A methionine near the end of the target's C-terminal helix stood out in this site: the binder gathered around its side chain and also hydrogen-bonded to its backbone. The target was bacterial 50S ribosomal protein L7/L12, or possibly one domain of it, and the binder was a helical miniprotein of 85 residues. Every structure and outcome below came from computation rather than experiment.

Target sequence: MSTVDLIINHITNQTMTYKMLREFTPFSLSEIKYRIEKNEPVMSVNDLKLDELKKIREVINRLNNLGTKVIVKDVTGEITLEVLNNMIASYEGIAEDTEEIDELMFSDED

Starting binder: SMSLAELIERLREVEGEYLSEEQLADLEALKEIAKHSRLPEERQRAREVYREVLITQMKIGIKSGNDEVYARAKRELVEFAEENR

That methionine, Met105, shared a largely hydrophobic stretch of the target with Tyr91, Ile94, Ile101, Leu104 and Phe106, bordered by the acidic Asp97 and Asp102. Beyond it lay an acidic tail, while Ser2, Asp47 and Leu48 formed a patch of target loops at the other end of the site. The binder covered this surface mainly with its third and fourth helices. Each variant was made from, and compared with, the best design so far, called the parent.

I60P, in the binder's third helix, came out far behind in the prediction. Ile60 had rested against target Leu48, and the variant could not be placed reliably on the target. Proline lacks the amide hydrogen that a helix needs, so the cause may have been a distorted backbone.

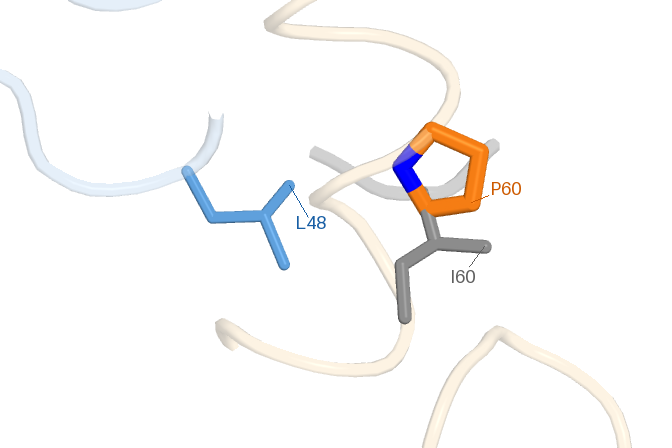
I60P near target Leu48, with the variant laid onto the parent's pose, the old side chain in gray, the new one in orange and the target in blue. In every panel, a dashed line is a polar contact in that particular model; the text goes by what most predictions agree on, which may be fewer bonds.

Y70E and F80M, both in the fourth helix, were together predicted to be strongly deleterious. Binder Tyr70 had covered target Ile94 and binder Phe80 had met target Met105, but no dependable binding arrangement emerged without them. Removing both rings and adding a negative charge near an acidic helix could each have contributed.

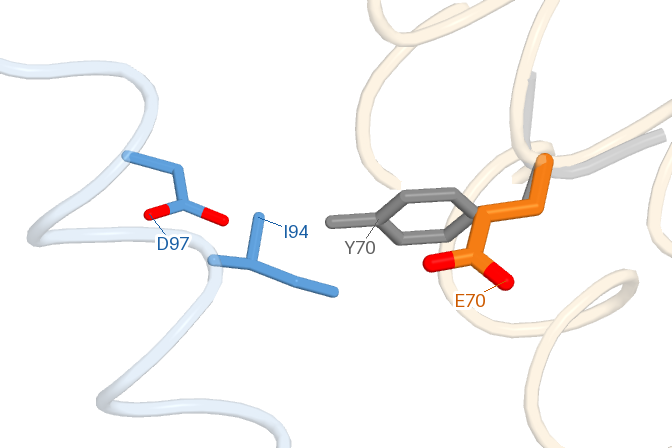
Y70E beside target Ile94 and Asp97, with the variant superimposed on the parent's pose.

E48L with A81L fell behind in the prediction. The new third-helix leucine touched target Phe106 as the glutamate had, and Leu81 in the fourth helix added target Glu100 to the alanine's partners, Ile101 and Leu104. However, binder Arg47 stopped packing against target Phe106, binder Leu77 left target Met105, and binder Glu15 lost its hydrogen bond to target Asn46. The local gain may have come at the expense of the wider fit.

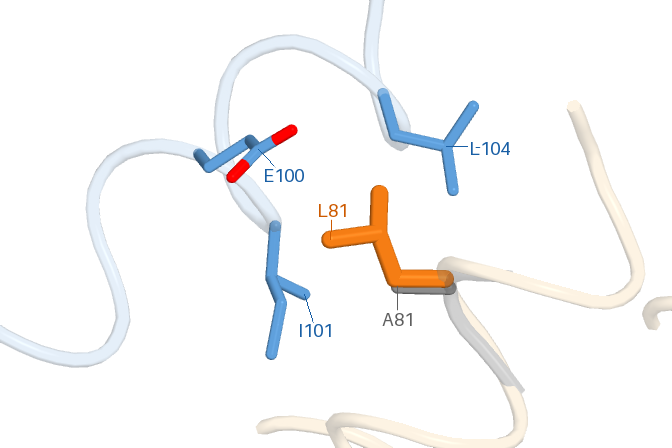
A81L among target Glu100, Ile101 and Leu104, with the parent laid onto the variant's pose.

M58Q, in the third helix, was predicted to be beneficial and became the parent. Glutamine lay against target Ile94 just as methionine had. Nearby, binder Ile62 picked up target Tyr91 and binder Lys63 settled against target Asp47 and Leu48, although the bond from binder Glu15 to target Asn46 disappeared. A polar side chain of similar length perhaps let this end of the helix sit more snugly.

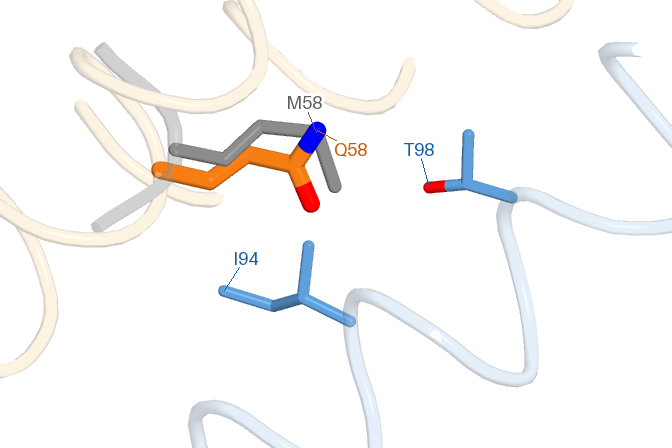
M58Q with target Ile94 and Thr98.

R51Q came out behind the new parent in the prediction. From the third helix, Arg51 had formed a salt bridge with target Asp102 and leaned on target Phe106, whereas glutamine kept only a hydrogen bond to Asp102. Binder Gln44, Arg47 and Glu48 also lost their hold on Phe106. Arginine seemed to supply both the charge for the aspartate and the reach to help enclose the ring.

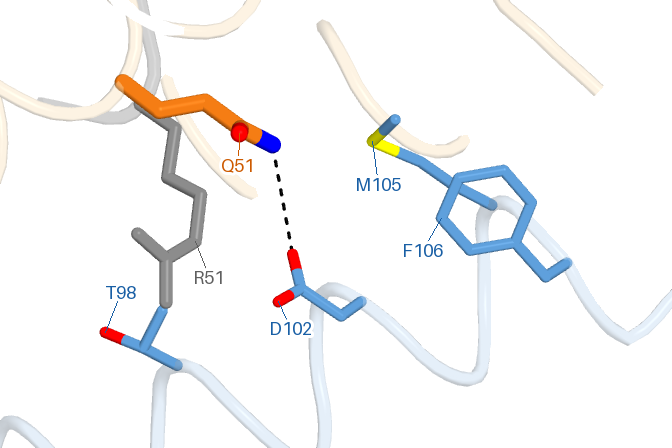
R51Q with target Thr98, Asp102, Met105 and Phe106.

K59Y, also in the third helix, was predicted to be neutral and was not kept. Tyrosine gave up the lysine's hydrogen bond to the backbone of target Leu48, but still touched Leu48 and Tyr91 and now reached Ile94. Among other shifts, binder Arg43 gained a salt bridge to target Asp108, while binder Ile62 drew away from target Ser90 and Tyr91. The gains and losses apparently cancelled.

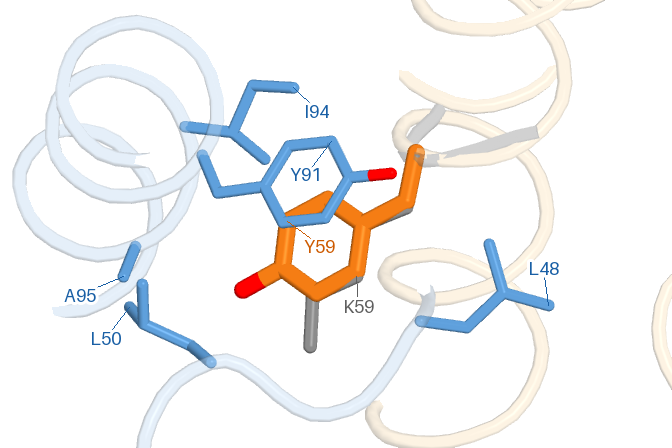
K59Y with target Leu48, Leu50, Tyr91, Ile94 and Ala95.

The prediction put A81W behind the parent. The small alanine had fitted against target Ile101 and Leu104, while tryptophan met Ile101 and Met105. On the neighbouring binder helix, Gln44, Arg47 and Arg51 all came off target Phe106. This suggested that the indole was too bulky to fit without disturbing the rest of the interface.

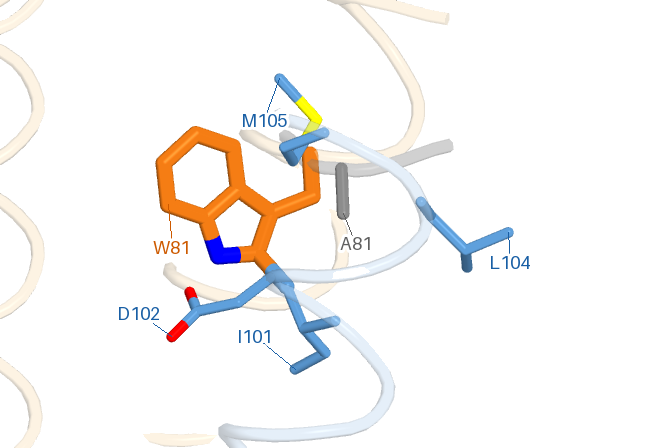
A81W with target Ile101, Asp102, Leu104 and Met105.

K63P was predicted to be severely deleterious. Lys63, late in the third helix, had hydrogen-bonded to target Ser2, paired with target Asp47 and touched target Leu48. The variant had no well-defined position on the target, plausibly because proline both removed those polar links and strained the helix.

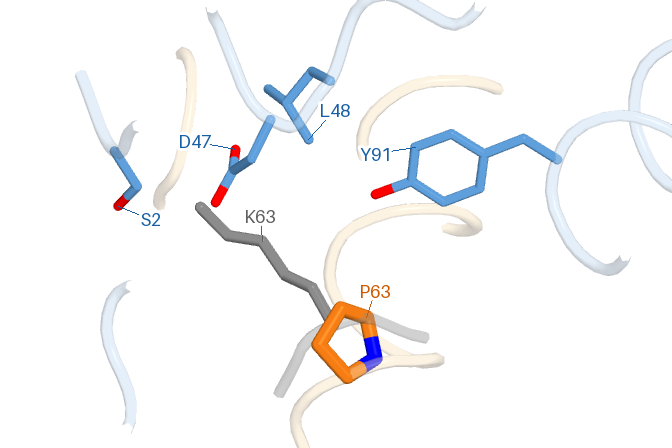
K63P with target Ser2, Asp47, Leu48 and Tyr91.

K74L, in the fourth helix, came out behind in the prediction. The lysine's salt bridge to target Asp97 vanished, and leucine only grazed target Ile101. Packing also lapsed between binder Ile62 and target Tyr91, and between binder Lys63 and target Leu48. This position faced the acidic border of the site, where a hydrocarbon side chain probably had little to offer.

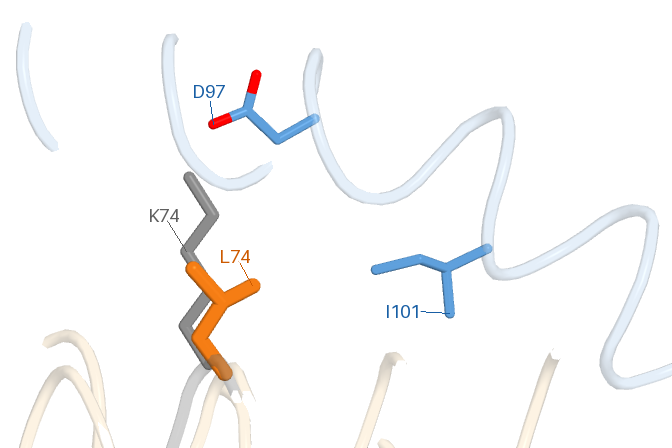
K74L with target Asp97 and Ile101.

L77F came out about level in the prediction, so the parent stayed. From the fourth helix, phenylalanine kept the leucine's contacts with target Ile101 and Met105 and added Thr98. Meanwhile, binder Gln44 parted from target Phe106 and binder Ile62 from target Ile94. There appeared to be room for a larger hydrophobic group, but no net reward for it.

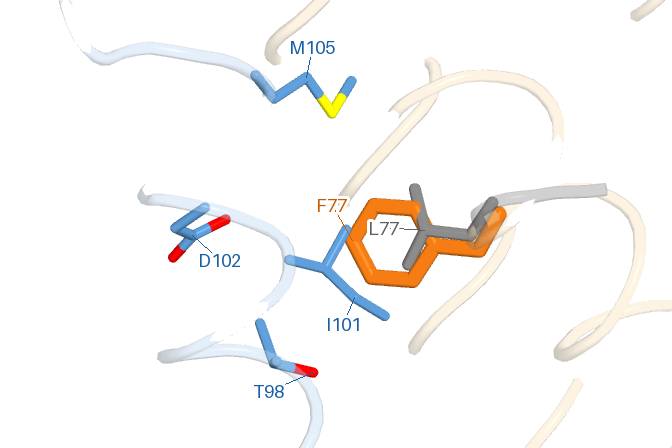
L77F with target Thr98, Ile101, Asp102 and Met105.

R47K, in the third helix, came out ahead in the prediction and was carried forward with M58Q. Like arginine, lysine hydrogen-bonded to the backbone of target Met105 and lay along Met105 and Phe106. The salt bridge to target Glu109 was lost, and binder Asn84 gained packing against Met105. The slimmer amine may have suited the end of the target helix, though the contacts did not clearly explain the gain.

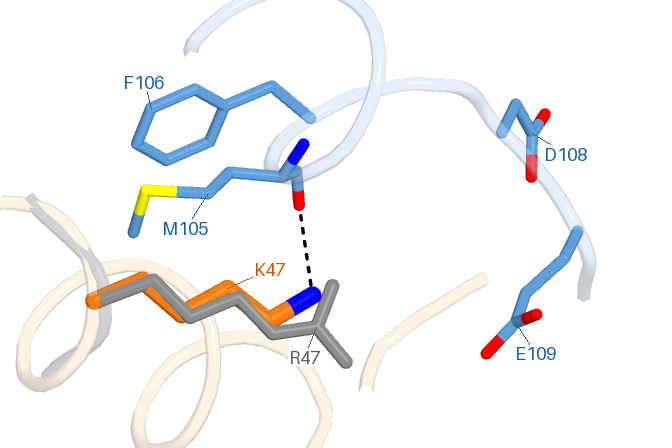
R47K with target Met105, Phe106, Asp108 and Glu109.

K63H was predicted to be deleterious. Histidine touched target Met87 in place of the lysine's hydrogen bond to target Ser2 and salt bridge to target Asp47. Being shorter and mostly uncharged, it was probably a poor partner for that polar patch.

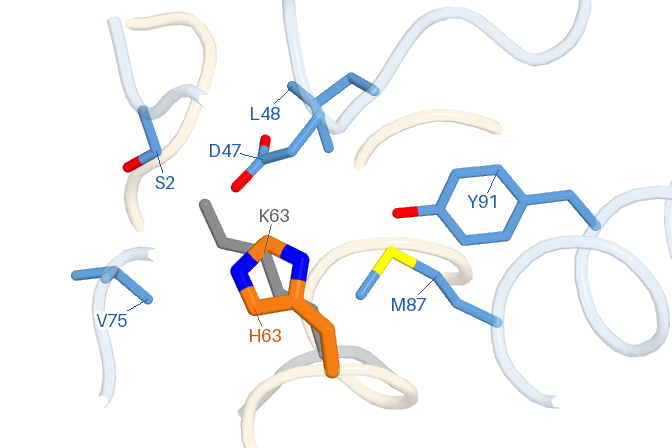
K63H with target Ser2, Asp47, Leu48, Met87 and Tyr91.

Together, K59I and I60H landed far behind the parent in the prediction. Both new residues still touched target Leu48, and Ile59 kept target Tyr91, but the lysine's backbone hydrogen bond was gone. Farther away, binder Ala81 shifted from target Ile101 to Met105, and binder Asn84 lost its bonds to the backbone of target Leu104 and Met105. Since K59Y had shed the same lysine bond at no net cost, that loss alone seemed an unlikely explanation, and neither mutation could be singled out.

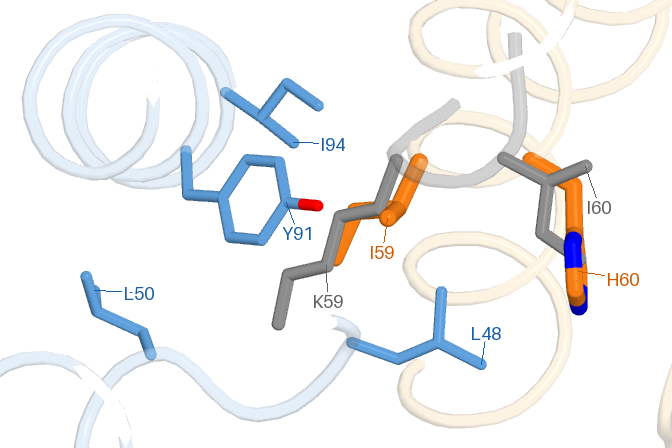
K59I and I60H with target Leu48, Leu50, Tyr91 and Ile94.

A81M with N84F, near the end of the fourth helix, was predicted to be deleterious. Met81 retained target Ile101 and Leu104, but Phe84 merely brushed target Leu104 and Met105, whose backbone the asparagine had hydrogen-bonded. Binder Leu77 and Val78 also lost target Met105 and Ile101, respectively. Either the missing amide or the added bulk could have been responsible.

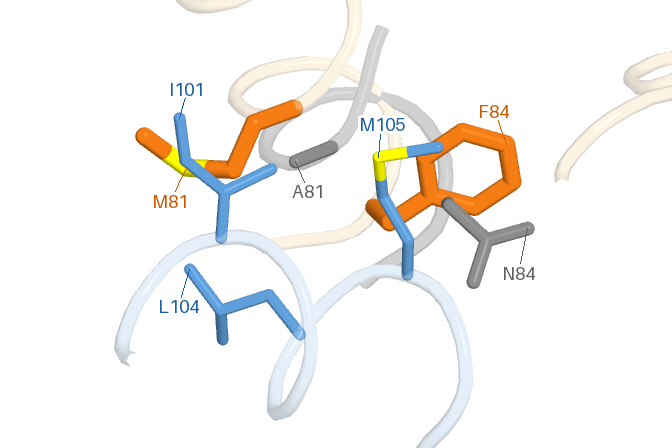
A81M and N84F with target Ile101, Leu104 and Met105.

A81I with N84M came out behind in the prediction. Ile81 reached target Ile101, Leu104 and Met105, yet Met84 found no lasting partner. Binder Leu77 and Val78 lost the same packing as in the previous variant, and binder Arg43 lost its salt bridge to target Asp110. Both pairs hinted that larger hydrophobic groups here could not replace a close fit and backbone hydrogen bonds.

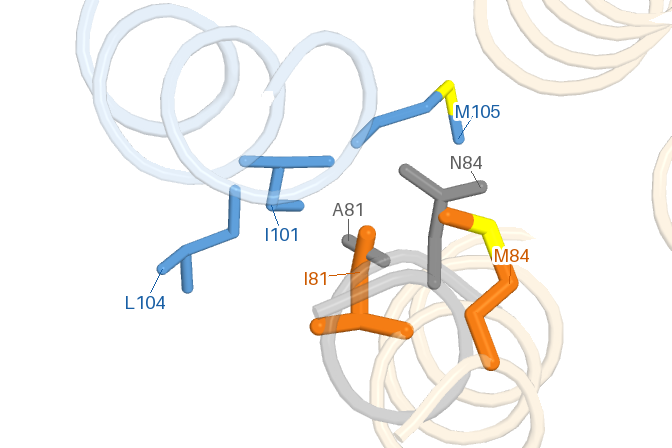
A81I and N84M with target Ile101, Leu104 and Met105.

The combination of Q58N and K63R was predicted to be strongly deleterious. Asn58 still touched target Ile94, and Arg63 preserved the polar links to target Ser2 and Asp47, though not the packing against Asp47. Binder Arg43 separated from target Asp110, as did binder Leu77 from target Met105. These modest changes did not account for so large a drop.

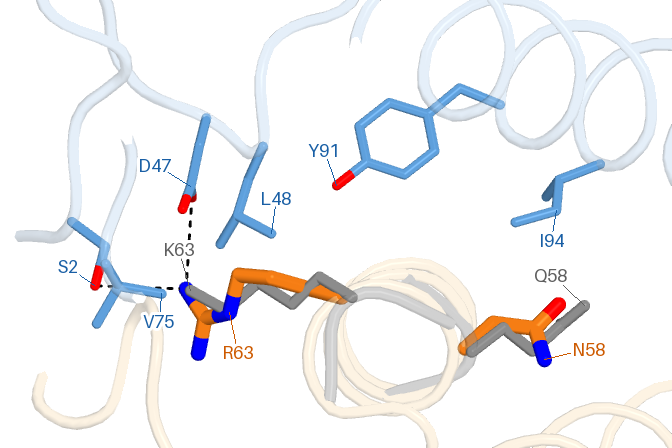
Q58N and K63R with target Ser2, Asp47, Leu48, Tyr91 and Ile94.

K47N fell far behind in the prediction. Lysine had bonded to the backbone of target Met105 and lain against Met105 and Phe106, whereas asparagine made no consistent contact. Binder Gln44 and Glu48 also released target Phe106, and the bridge from binder Arg43 to target Asp110 broke. As both lysine and arginine had reached the target from here, asparagine was probably too short, and it also lacked their charge.

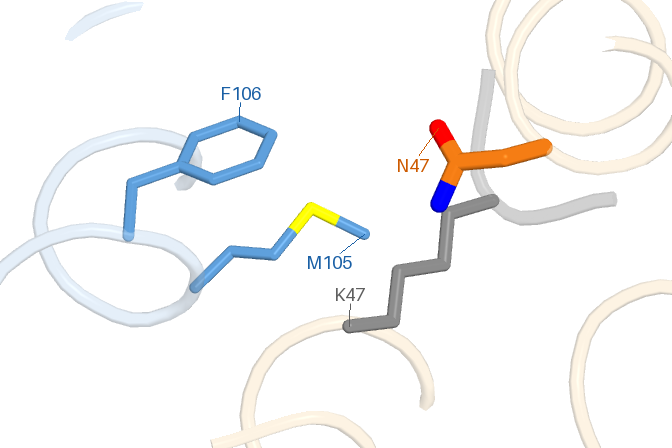
K47N with target Met105 and Phe106.

Q44H and I62V, at opposite ends of the third helix, were jointly predicted to be beneficial, and both were kept. His44 retained target Phe106 and added packing and a hydrogen bond to target Glu109. Val62 held target Ser90 and Tyr91 but no longer reached Ile94. Binder Lys47 gained salt bridges to target Asp108 and Glu109 and binder Ala81 met target Met105, while binder Arg43 let go of target Asp110. Closer engagement of the acidic tail was a plausible cause, but neither mutation was tested alone.

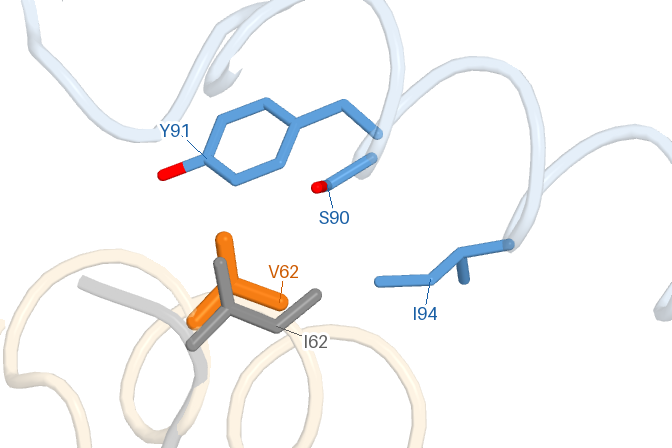
I62V with target Ser90, Tyr91 and Ile94.

The best design overall carried Q44H, R47K, M58Q and I62V. It came out far ahead of the starting binder in the prediction, and its interface was modelled with confidence.

Final binder: SMSLAELIERLREVEGEYLSEEQLADLEALKEIAKHSRLPEERHRAKEVYREVLITQQKIGVKSGNDEVYARAKRELVEFAEENR

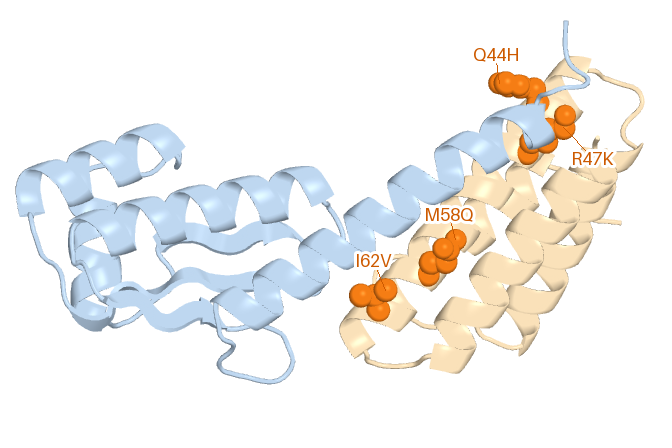
The whole final complex, with the target in pale blue, the binder in pale orange and the side chains that differ from the start as orange spheres.

The predictions favored a binder that covered the hydrophobic face of the target helix without crowding it. Binder Gln58 and Tyr70 met target Ile94, and binder Val62 met target Ser90 and Tyr91. Binder Leu77, Val78, Phe80 and Ala81 supplied a nonpolar surface for target Ile101, Leu104 and Met105. Aromatic replacements were tolerated at binder positions 59 and 77, but brought no predicted benefit.

Around that core, the predictions favored long, positively charged binder side chains: Arg51 for target Asp102, Lys74 for target Asp97, and Lys63 for target Asp47 and Ser2. At the end of the target helix, they favored hydrogen-bond donors able to reach its backbone, here binder Lys47 and Asn84, with binder His44 joining Lys47 against target Phe106 and the acidic tail. They disfavored proline in the third helix, larger residues at position 81, and shorter, uncharged residues at positions 47, 51, 63 and 74. Replacing Tyr70 and Phe80 together was also predicted to be costly, as were K59I with I60H and even the chemically conservative pair of Q58N and K63R.